Reading a three-helix binder against an Ohr family peroxiredoxin

The target is an Ohr family peroxiredoxin from Telmatocola sphagniphila, shown here in full or as a single domain. Proteins of the Ohr family help bacteria detoxify organic hydroperoxides.

Target sequence: MIAQKYENGFDPMESRKSSPIRTRKEVLYTARVVTTCGREGASRSSDGRLDVKYSRPESGGIGTNPEQLFAACWSASFEGAMAIIARKMKITIPEELAIEAEVDLCSSDKGFFLQARLNISLPDLDHKVALTLVNAAHLNCPYSKAVKGNVGVEINLV

The baseline is a 66-residue minibinder.

Starting design: MTPEQVKAKILALYDRLFADPSEKEKKEIIDQLEPLQIKMMEMGVSGWVNPDGLGYNRQKFLERLQ

In silico complex, binder last:
């Protein structure tokens, strides 16, 4: 499984014999979410499945925040990528798999930015197999791809 | 080797790994991948897995899962 990179926004795909269709694009589904009132507001999806309120972390409120949602969506997506890779490798992911995603909201003289850590526990899986699995998952996870080159990411096998 | 050259070797090995190899070839590919992936991490290339979680407190991580 190979990701094709476009470095300057215009990088034609090379032809490959017997290769699958790599440049075809299909939208699988579209999630719709309306957010109001910012970091002390709320988000609700059009189908009602997401319905959350936000609070600033220091406020004492019980709401979540954008960084927690980013950590949650990235870790869930990452586990999905791991499942796909594990199936291709014909291995079983341990039931006690756990992913802790940490997302820092940072500031500098250039404005606000994010950095992150994905801490992944794969008990009882051979270490070389775990390393192979997790690196391939990071290469193929849509959220990892979305942040590539922009968000400093540290990935740890714990 | 440059990070780009190491990455190209890694991607080629993944291509072979996902082309339904024998169990023997799968083990050989995984064994070849390990040092290249560690080399990417040692060269400071972002987004490659740290196999030992250097400096990370595993006990506190496991406690948070409770």
């Amino acid at each position: 499984m190979i990701a094709q990179k476009y470095e300057n926004g215009f990088d034609p795909m090379e032809s490959r014999k017997s290769s699958p269709i790599r440049t075809r694009k299909e939208v699988l589904y579209t999630a719709r979410v309306v957010t109001t009132c910012g970091r002390e507001g709320a988000s609700r999806s059009s189908d009602g499945r997401l319905d959350v309120k936000y609070s600033r972390p220091e406020s004492g409120g019980i709401g979540t925040n954008p960084e927690q949602l980013f950590a949650a969506c990235w870790s869930a997506s990452f586990e999905g990528a791991m499942a796909i890779i594990a199936r291709k490798m014909k291995i079983t992911i341990p039931e006690e798999l756990a992913i802790e995603a940490e997302v820092d909201l940072c500031s500098s003289d250039k404005g606000f930015f994010l950095q992150a850590r994905l801490n992944i526990s794969l008990p009882d899986l051979d270490h070389k197999v775990a390393l192979t699995l997790v690196n391939a998952a990071h290469l193929n996870c849509p959220y990892s791809k979305a942040v590539k080159g922009n968000v400093g990411v540290e990935i740890n096998l714990v | 080797m440059t990070p780009e050259q190491v990455k190209a070797k890694i991607l080629a090995l993944y291509d072979r790994l996902f082309a339904d190899p024998s169990e023997k070839e799968k083990k050989e590919i995984i064994d070849q991948l390990e040092p290249l992936q560690i080399k990417m991490m040692e060269m400071g290339v972002s987004g490659w897995v740290n196999p030992d979680g250097l400096g990370y407190n595993r006990q506190k991580f496991l406690e948070r899962l409770q």

No laboratory measurement stands behind these pages: the structures are predicted, and each effect is called from how a structure prediction model scores the interface.

The starting design sits on the target with three helices and a loop. On helix 1, Y14 packs on the target's T132, A136 and L139, and F18 on I85 and K88. On helix 2, D31 and E34 form salt bridges with the target's K128, while Q37 reaches N135. The loop from S46 to N50 runs beside the target strand around I155, and W48 and V49 pack on nearby side chains. Helix 3 lies near target residues E100 and V158. Each candidate below is compared with the baseline of that moment, and a mutation is kept only if the candidate is predicted to be better.

1. Problem: Two mutations on helix 1 come together, Y14G and F18V. In the baseline, Y14 packs on the target's T132, A136 and L139 and its side chain hydrogen-bonds to the backbone of T132 and A136; F18 packs on I85 and K88. Would Y14G with F18V be predicted to make the binder better?
Solution: Probably not; the candidate looks worse in the prediction, and the baseline stays. The model gives no pose reliable enough to read new contacts from. A likely reason is lost apolar surface, since glycine has no side chain and valine is smaller than phenylalanine, but the pair cannot be separated.

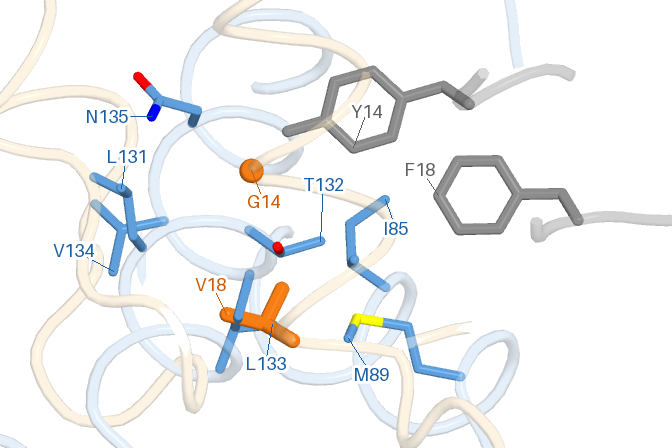
Close-up of Y14G and F18V laid onto the earlier design's pose, with the old side chains gray, the new ones orange and target residues, including I85, T132 and N135, blue. Dashes in these pictures mark polar contacts in a single prediction; the text follows the consensus of the predictions, so the two can differ.

2. Problem: Q37, on helix 2, packs on the target's L131 and N135 and hydrogen-bonds to N135. The mutation is Q37R. When comparing with the baseline, could you kindly tell me if the Q37R version has improved predicted binding to the target?
Solution: No, predicted binding has declined, and Q37 stays. The arginine's contacts cannot be read, because the predicted pose is not trustworthy. One plausible reason is charge: the target's K128 is close by, and a second positive group there may be unwelcome.

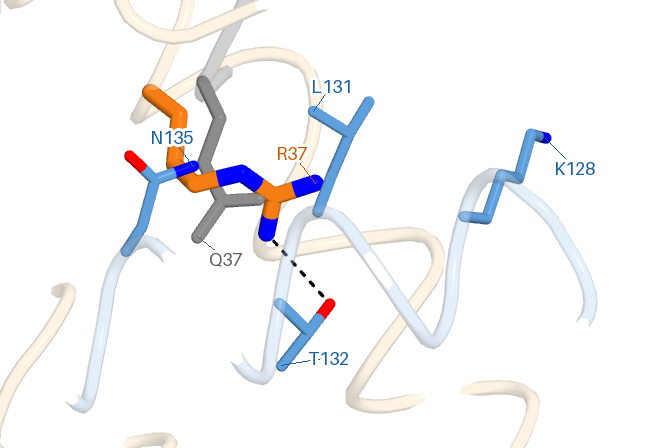
Close-up of Q37R beside target residues K128, L131, T132 and N135.

3. Problem: Two neighbours on helix 2 change, L33I and E34Y. L33 only grazes the target's T132, whereas E34 packs on K128 and L131 and forms a salt bridge with K128. Claim: the L33I, E34Y variant is predicted to bind better than the baseline. Agree or disagree?
Solution: Disagree; it is predicted to be about equal, so neither mutation is kept. I33 still grazes T132, and Y34 still packs on K128 and L131 but has no salt bridge. Elsewhere, the binder's G47 gains a backbone hydrogen bond to H138 and P51 packs on L131. Perhaps the tyrosine's aromatic surface and these gains offset the lost charge pairing.

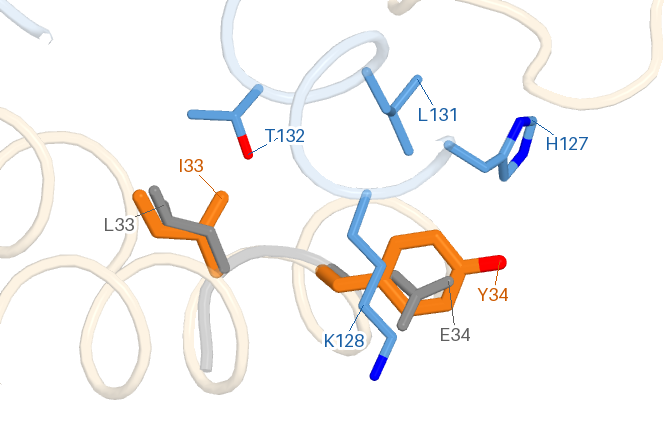
Close-up of L33I and E34Y beside target residues H127, K128, L131 and T132.

4. Problem: L54 lies at the start of helix 3 and has no lasting contact with the target. The mutation is L54E. Is predicted binding better after L54E, or not?
Solution: Better, yes, by the model's reckoning, and L54E joins the baseline. E54 has no lasting target contact either, so the contacts do not explain the gain. It may be that a polar side chain simply suits this spot better than a greasy one.

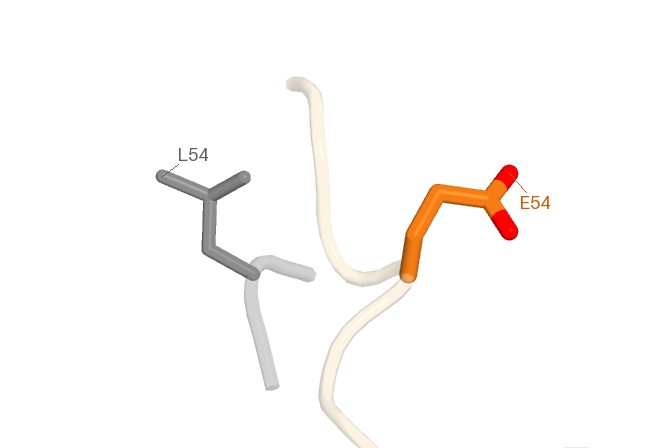
Close-up of L54E, with the old binder laid onto the new pose and no target residue close enough to be drawn.

5. Problem: D31, on helix 2, forms a salt bridge with the target's K128. The mutation is D31T, which swaps the acid for a small, uncharged side chain. What does D31T do to predicted binding?
Solution: It weakens predicted binding by a large margin, and D31 stays. The model no longer offers a dependable pose, so the threonine's contacts are unknown. The likely reason is the loss of the negative charge that pairs with K128.

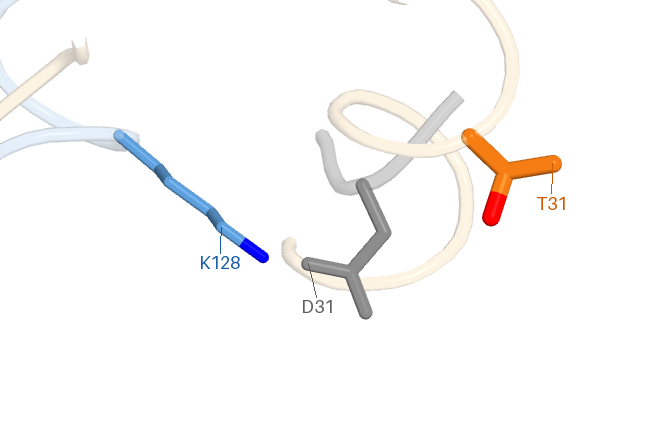
Close-up of D31T laid onto the earlier design's pose, beside target residue K128.

6. Problem: S46 sits in the loop before helix 3, where its side chain hydrogen-bonds to the backbone of the target's V153. The mutation is S46D. Evaluate the effect of S46D on the predicted affinity of the binder for the target.
Solution: Predicted affinity increases, and S46D joins L54E in the baseline. D46 keeps the hydrogen bond to the V153 backbone and also packs on G152 and V153, while the binder's L65 loses its packing on A98. The likely reason is size, as aspartate offers more side chain here than serine.

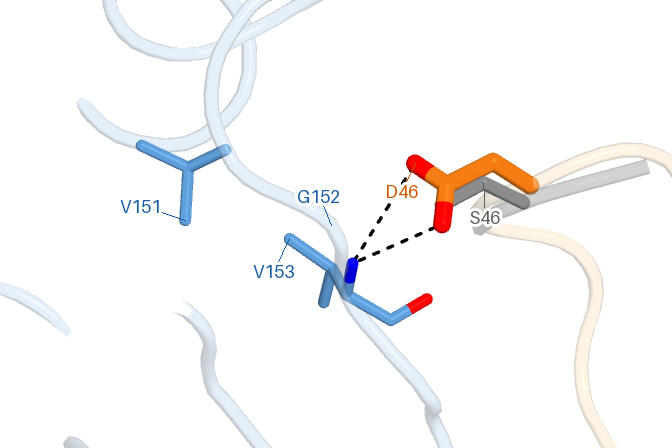
Close-up of S46D beside target residues V151, G152 and V153.

7. Problem: L33, on helix 2, again comes up for change, this time alone. It still only grazes the target's T132. The mutation is L33F. Would L33F be predicted to make the binder better?
Solution: Probably not; it looks far worse in the prediction, and L33 stays. No reliable pose emerges, so F33's contacts remain unknown. Phenylalanine is as apolar as leucine but bulkier, so a lack of room is the likelier trouble.

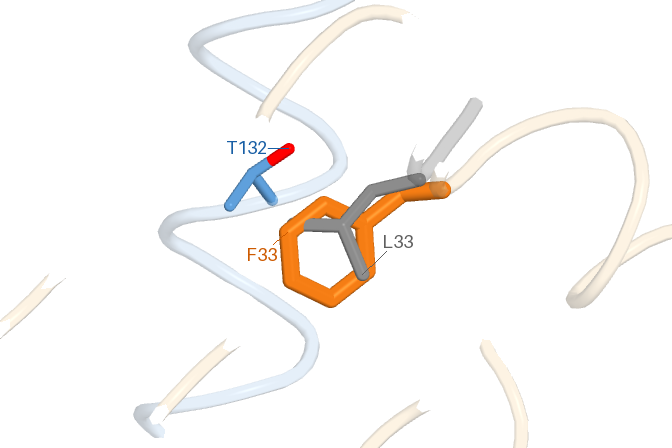
Close-up of L33F beside target residue T132.

8. Problem: F61, on helix 3, packs on the target's A98 and E100. The mutation is F61H, which trades a greasy ring for a smaller, more polar one. When comparing with the baseline, could you kindly tell me if the F61H version has improved predicted binding?
Solution: Yes, predicted binding has improved, and F61H is carried forward. Yet H61 has no lasting target contact, and the binder's R58 loses a hydrogen bond to S121. The one gain is P51 packing on H127. On balance, the contacts do not account for the improvement.

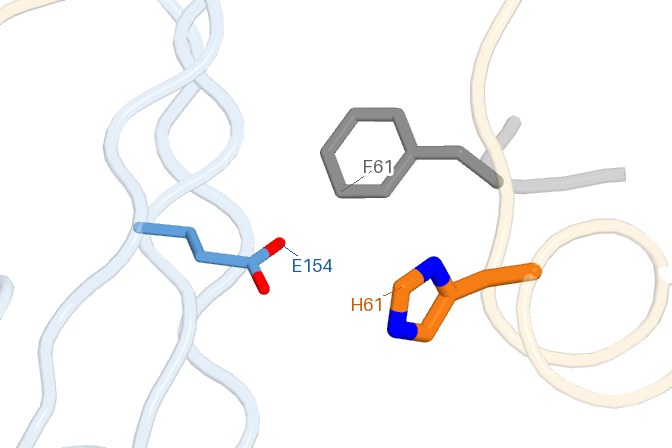
Close-up of F61H, with the old binder laid onto the new pose, beside target residue E154.

9. Problem: Two mutations come together, Y14F on helix 1 and Y56H on helix 3. Y14 packs on the target's T132, A136 and L139 and hydrogen-bonds to the backbone of T132 and A136. Y56 now only brushes N156. Claim: the Y14F, Y56H variant is predicted to bind better than the baseline. Agree or disagree?
Solution: Agree, it is predicted to bind better, and both mutations enter the baseline. F14 keeps its packing on A136 and L139 without the hydrogen bonds, and H56 hydrogen-bonds to E154. Elsewhere, Q37 packs on L131 and hydrogen-bonds to T132, K60 forms a salt bridge with E154, and E34 loses its packing on L131. New polar contacts with the acidic E154 may help, but the two mutations cannot be credited separately.

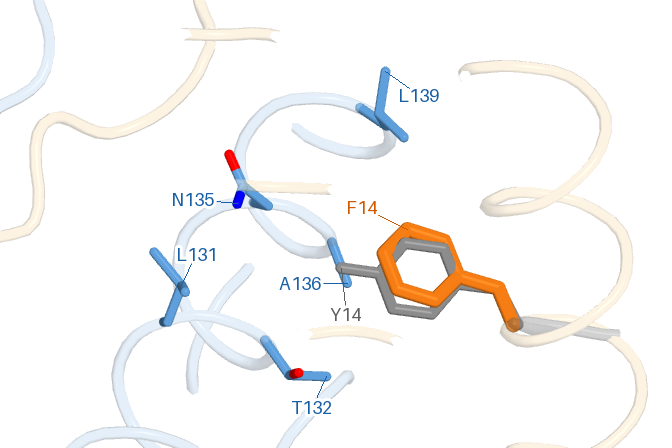
Close-up of Y14F beside target residues L131, T132, N135, A136 and L139.

10. Problem: L33 is tested once more, still grazing only the target's T132. The mutation is L33Q, which is similar in size but polar. Is predicted binding better after L33Q, or not?
Solution: Not. It is predicted to be far worse, and L33 stays. The model is unsure of the pose, so no new contacts can be described. Since glutamine is about as large as leucine, its polarity is the likely fault.

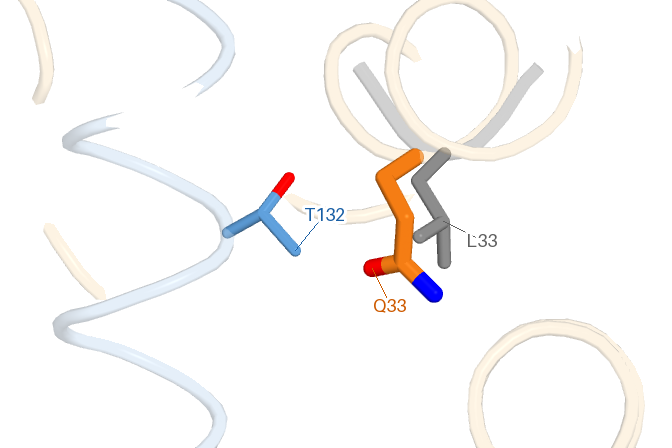
Close-up of L33Q beside target residue T132.

11. Problem: D46, in the loop, packs on the target's G152 and V153 and its side chain hydrogen-bonds to the V153 backbone. The mutation is D46W. What does D46W do to predicted binding?
Solution: Nothing notable; predicted binding holds steady, and D46 stays. W46 packs on H138, V147, K148 and V153 and hydrogen-bonds to the backbone of V151. Meanwhile K60 loses its salt bridge with E154, and R64 no longer sits near the like-charged R117. The tryptophan's wide aromatic surface may be offset by the lost salt bridge.

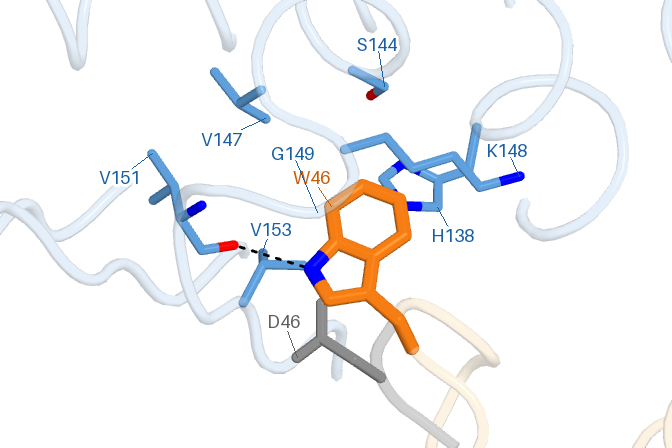
Close-up of D46W beside target residues including H138, V147, K148, V151 and V153.

12. Problem: Two aromatic positions change together, F14Y on helix 1 and W48Y in the loop. F14 packs on the target's A136 and L139, and W48 on N135 and L139. Evaluate the effect of F14Y with W48Y on the predicted affinity of the binder for the target.
Solution: Predicted affinity decreases by a large margin, and neither mutation is kept. Y14 still packs on A136 and L139 and hydrogen-bonds to the A136 backbone, but Y48 only skims N135 and I155. E34 and I38 now pack on L131 and H61 hydrogen-bonds to E100, while Q37 loses its contacts with L131 and T132 and K60 its salt bridge with E154. The smaller ring at 48 may fill its site less well, though the pair leaves this unproven.

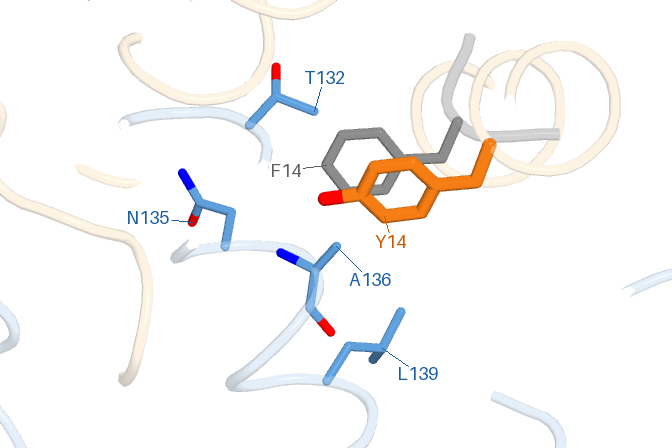
Close-up of F14Y beside target residues T132, N135, A136 and L139.

13. Problem: D46 is tried again, with its packing on the target's G152 and V153 and its hydrogen bond to the V153 backbone. The mutation is D46Q, which removes the charge but keeps a polar side chain. Would D46Q be predicted to make the binder better?
Solution: Probably not; it looks unchanged in the prediction, and D46 stays. Q46 keeps the hydrogen bond to the V153 backbone but not the packing, and K60 loses its salt bridge with E154. The negative charge therefore does not seem essential here.

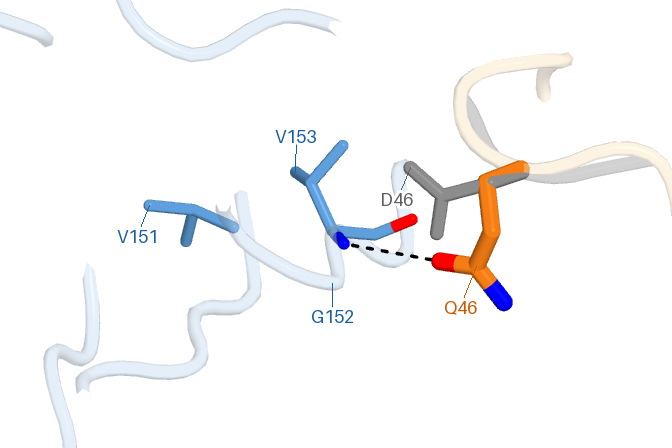
Close-up of D46Q beside target residues V151, G152 and V153.

14. Problem: E54, on helix 3, barely meets the target's L157 and V158. The mutation is E54R, which reverses the charge. When comparing with the baseline, could you kindly tell me if the E54R version has improved predicted binding?
Solution: No, predicted binding is on a par, and E54 stays. R54 forms salt bridges with E100 and E102 and packs on N119, but K60 loses its salt bridge with E154 and R64 its closeness to R117. The new charge pairs may be balanced by the one lost.

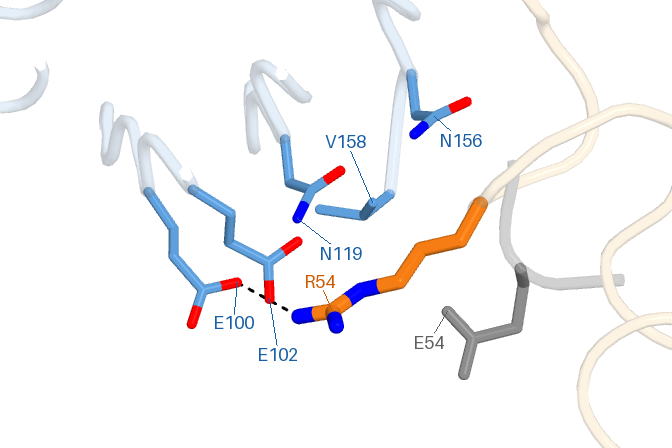
Close-up of E54R, with the old binder laid onto the new pose, beside target residues E100, E102, N119, N156 and V158.

15. Problem: D31, on helix 2, holds its salt bridge with the target's K128. The mutation is D31E, which keeps the charge on a longer side chain. Claim: the D31E variant is predicted to bind better than the baseline. Agree or disagree?
Solution: Disagree; it is predicted to be about equal, so D31 stays. E31 keeps the salt bridge and also packs on K128. The likely reason is that the negative charge matters here more than the length of the side chain carrying it.

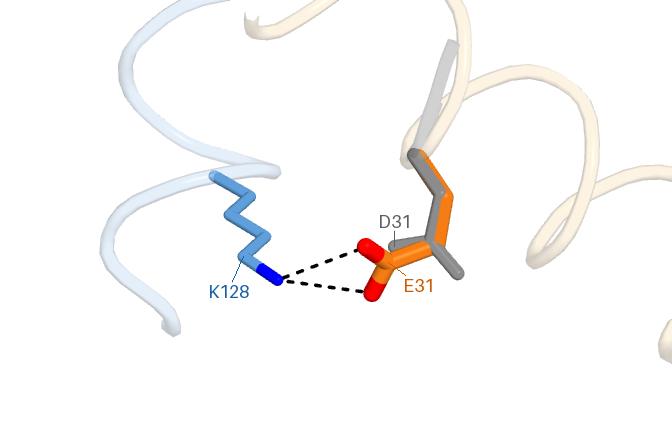
Close-up of D31E beside target residue K128.

16. Problem: I38, on helix 2, lightly touches the target's L131. The mutation is I38Q, which replaces an apolar side chain with a polar one. Is predicted binding better after I38Q, or not?
Solution: Not. It is predicted to be worse, and I38 stays. Q38 has no lasting contact with the target. Polarity is the likely reason, as glutamine is a poorer match for an apolar neighbour such as L131.

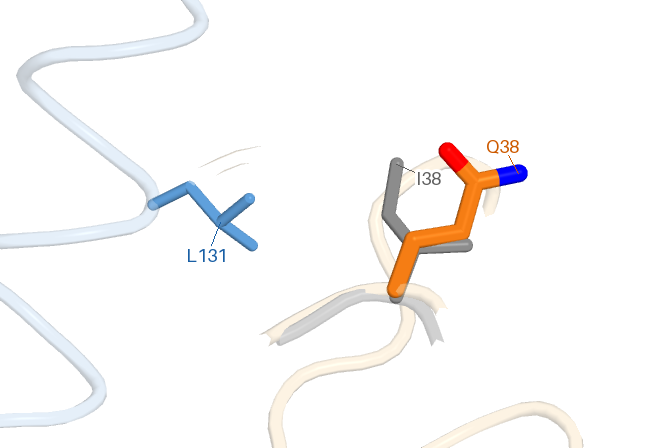
Close-up of I38Q beside target residue L131.

The overall best is the candidate from trial 9. It carries L54E, S46D, F61H, Y14F and Y56H, and is predicted to be far better than the starting design.

Final design: MTPEQVKAKILALFDRLFADPSEKEKKEIIDQLEPLQIKMMEMGVDGWVNPDGEGHNRQKHLERLQ

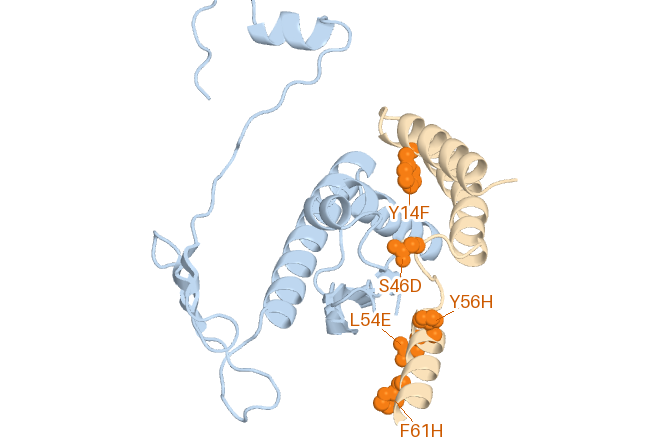
The whole final complex, with the target pale blue, the binder pale orange and the side chains that differ from the start shown as orange spheres.

What does this target want from a binder? The predictions favor a negative charge at position 31, facing the target's K128: aspartate and glutamate do equally well, and threonine does far worse. Position 33 favors leucine. Phenylalanine and glutamine are both far worse there, while isoleucine looks tolerable, though it was seen only alongside E34Y. Position 38 favors apolar isoleucine over glutamine, and position 37 favors neutral glutamine over arginine.

On helix 1, the predictions favor an aromatic residue at 14, packed on A136 and L139, and phenylalanine at 18, near I85 and K88. W48 looks worth keeping against N135 and L139. These three lessons are tentative, because those positions changed only in pairs.

Position 46 is more forgiving: aspartate, glutamine and tryptophan are level, and aspartate beats serine. At 54, either charge is predicted to serve better than leucine. Histidine is favored at 61 for reasons the contacts do not show, and histidine at 56 arrived together with Y14F, so its own share is unknown.

What to avoid, then, is losing the acid that faces K128, adding positive charge beside that lysine, and putting polar or oversized side chains at 33. A new contact is not a gain in itself: W46 and R54 both make several, yet neither is predicted to improve on the baseline.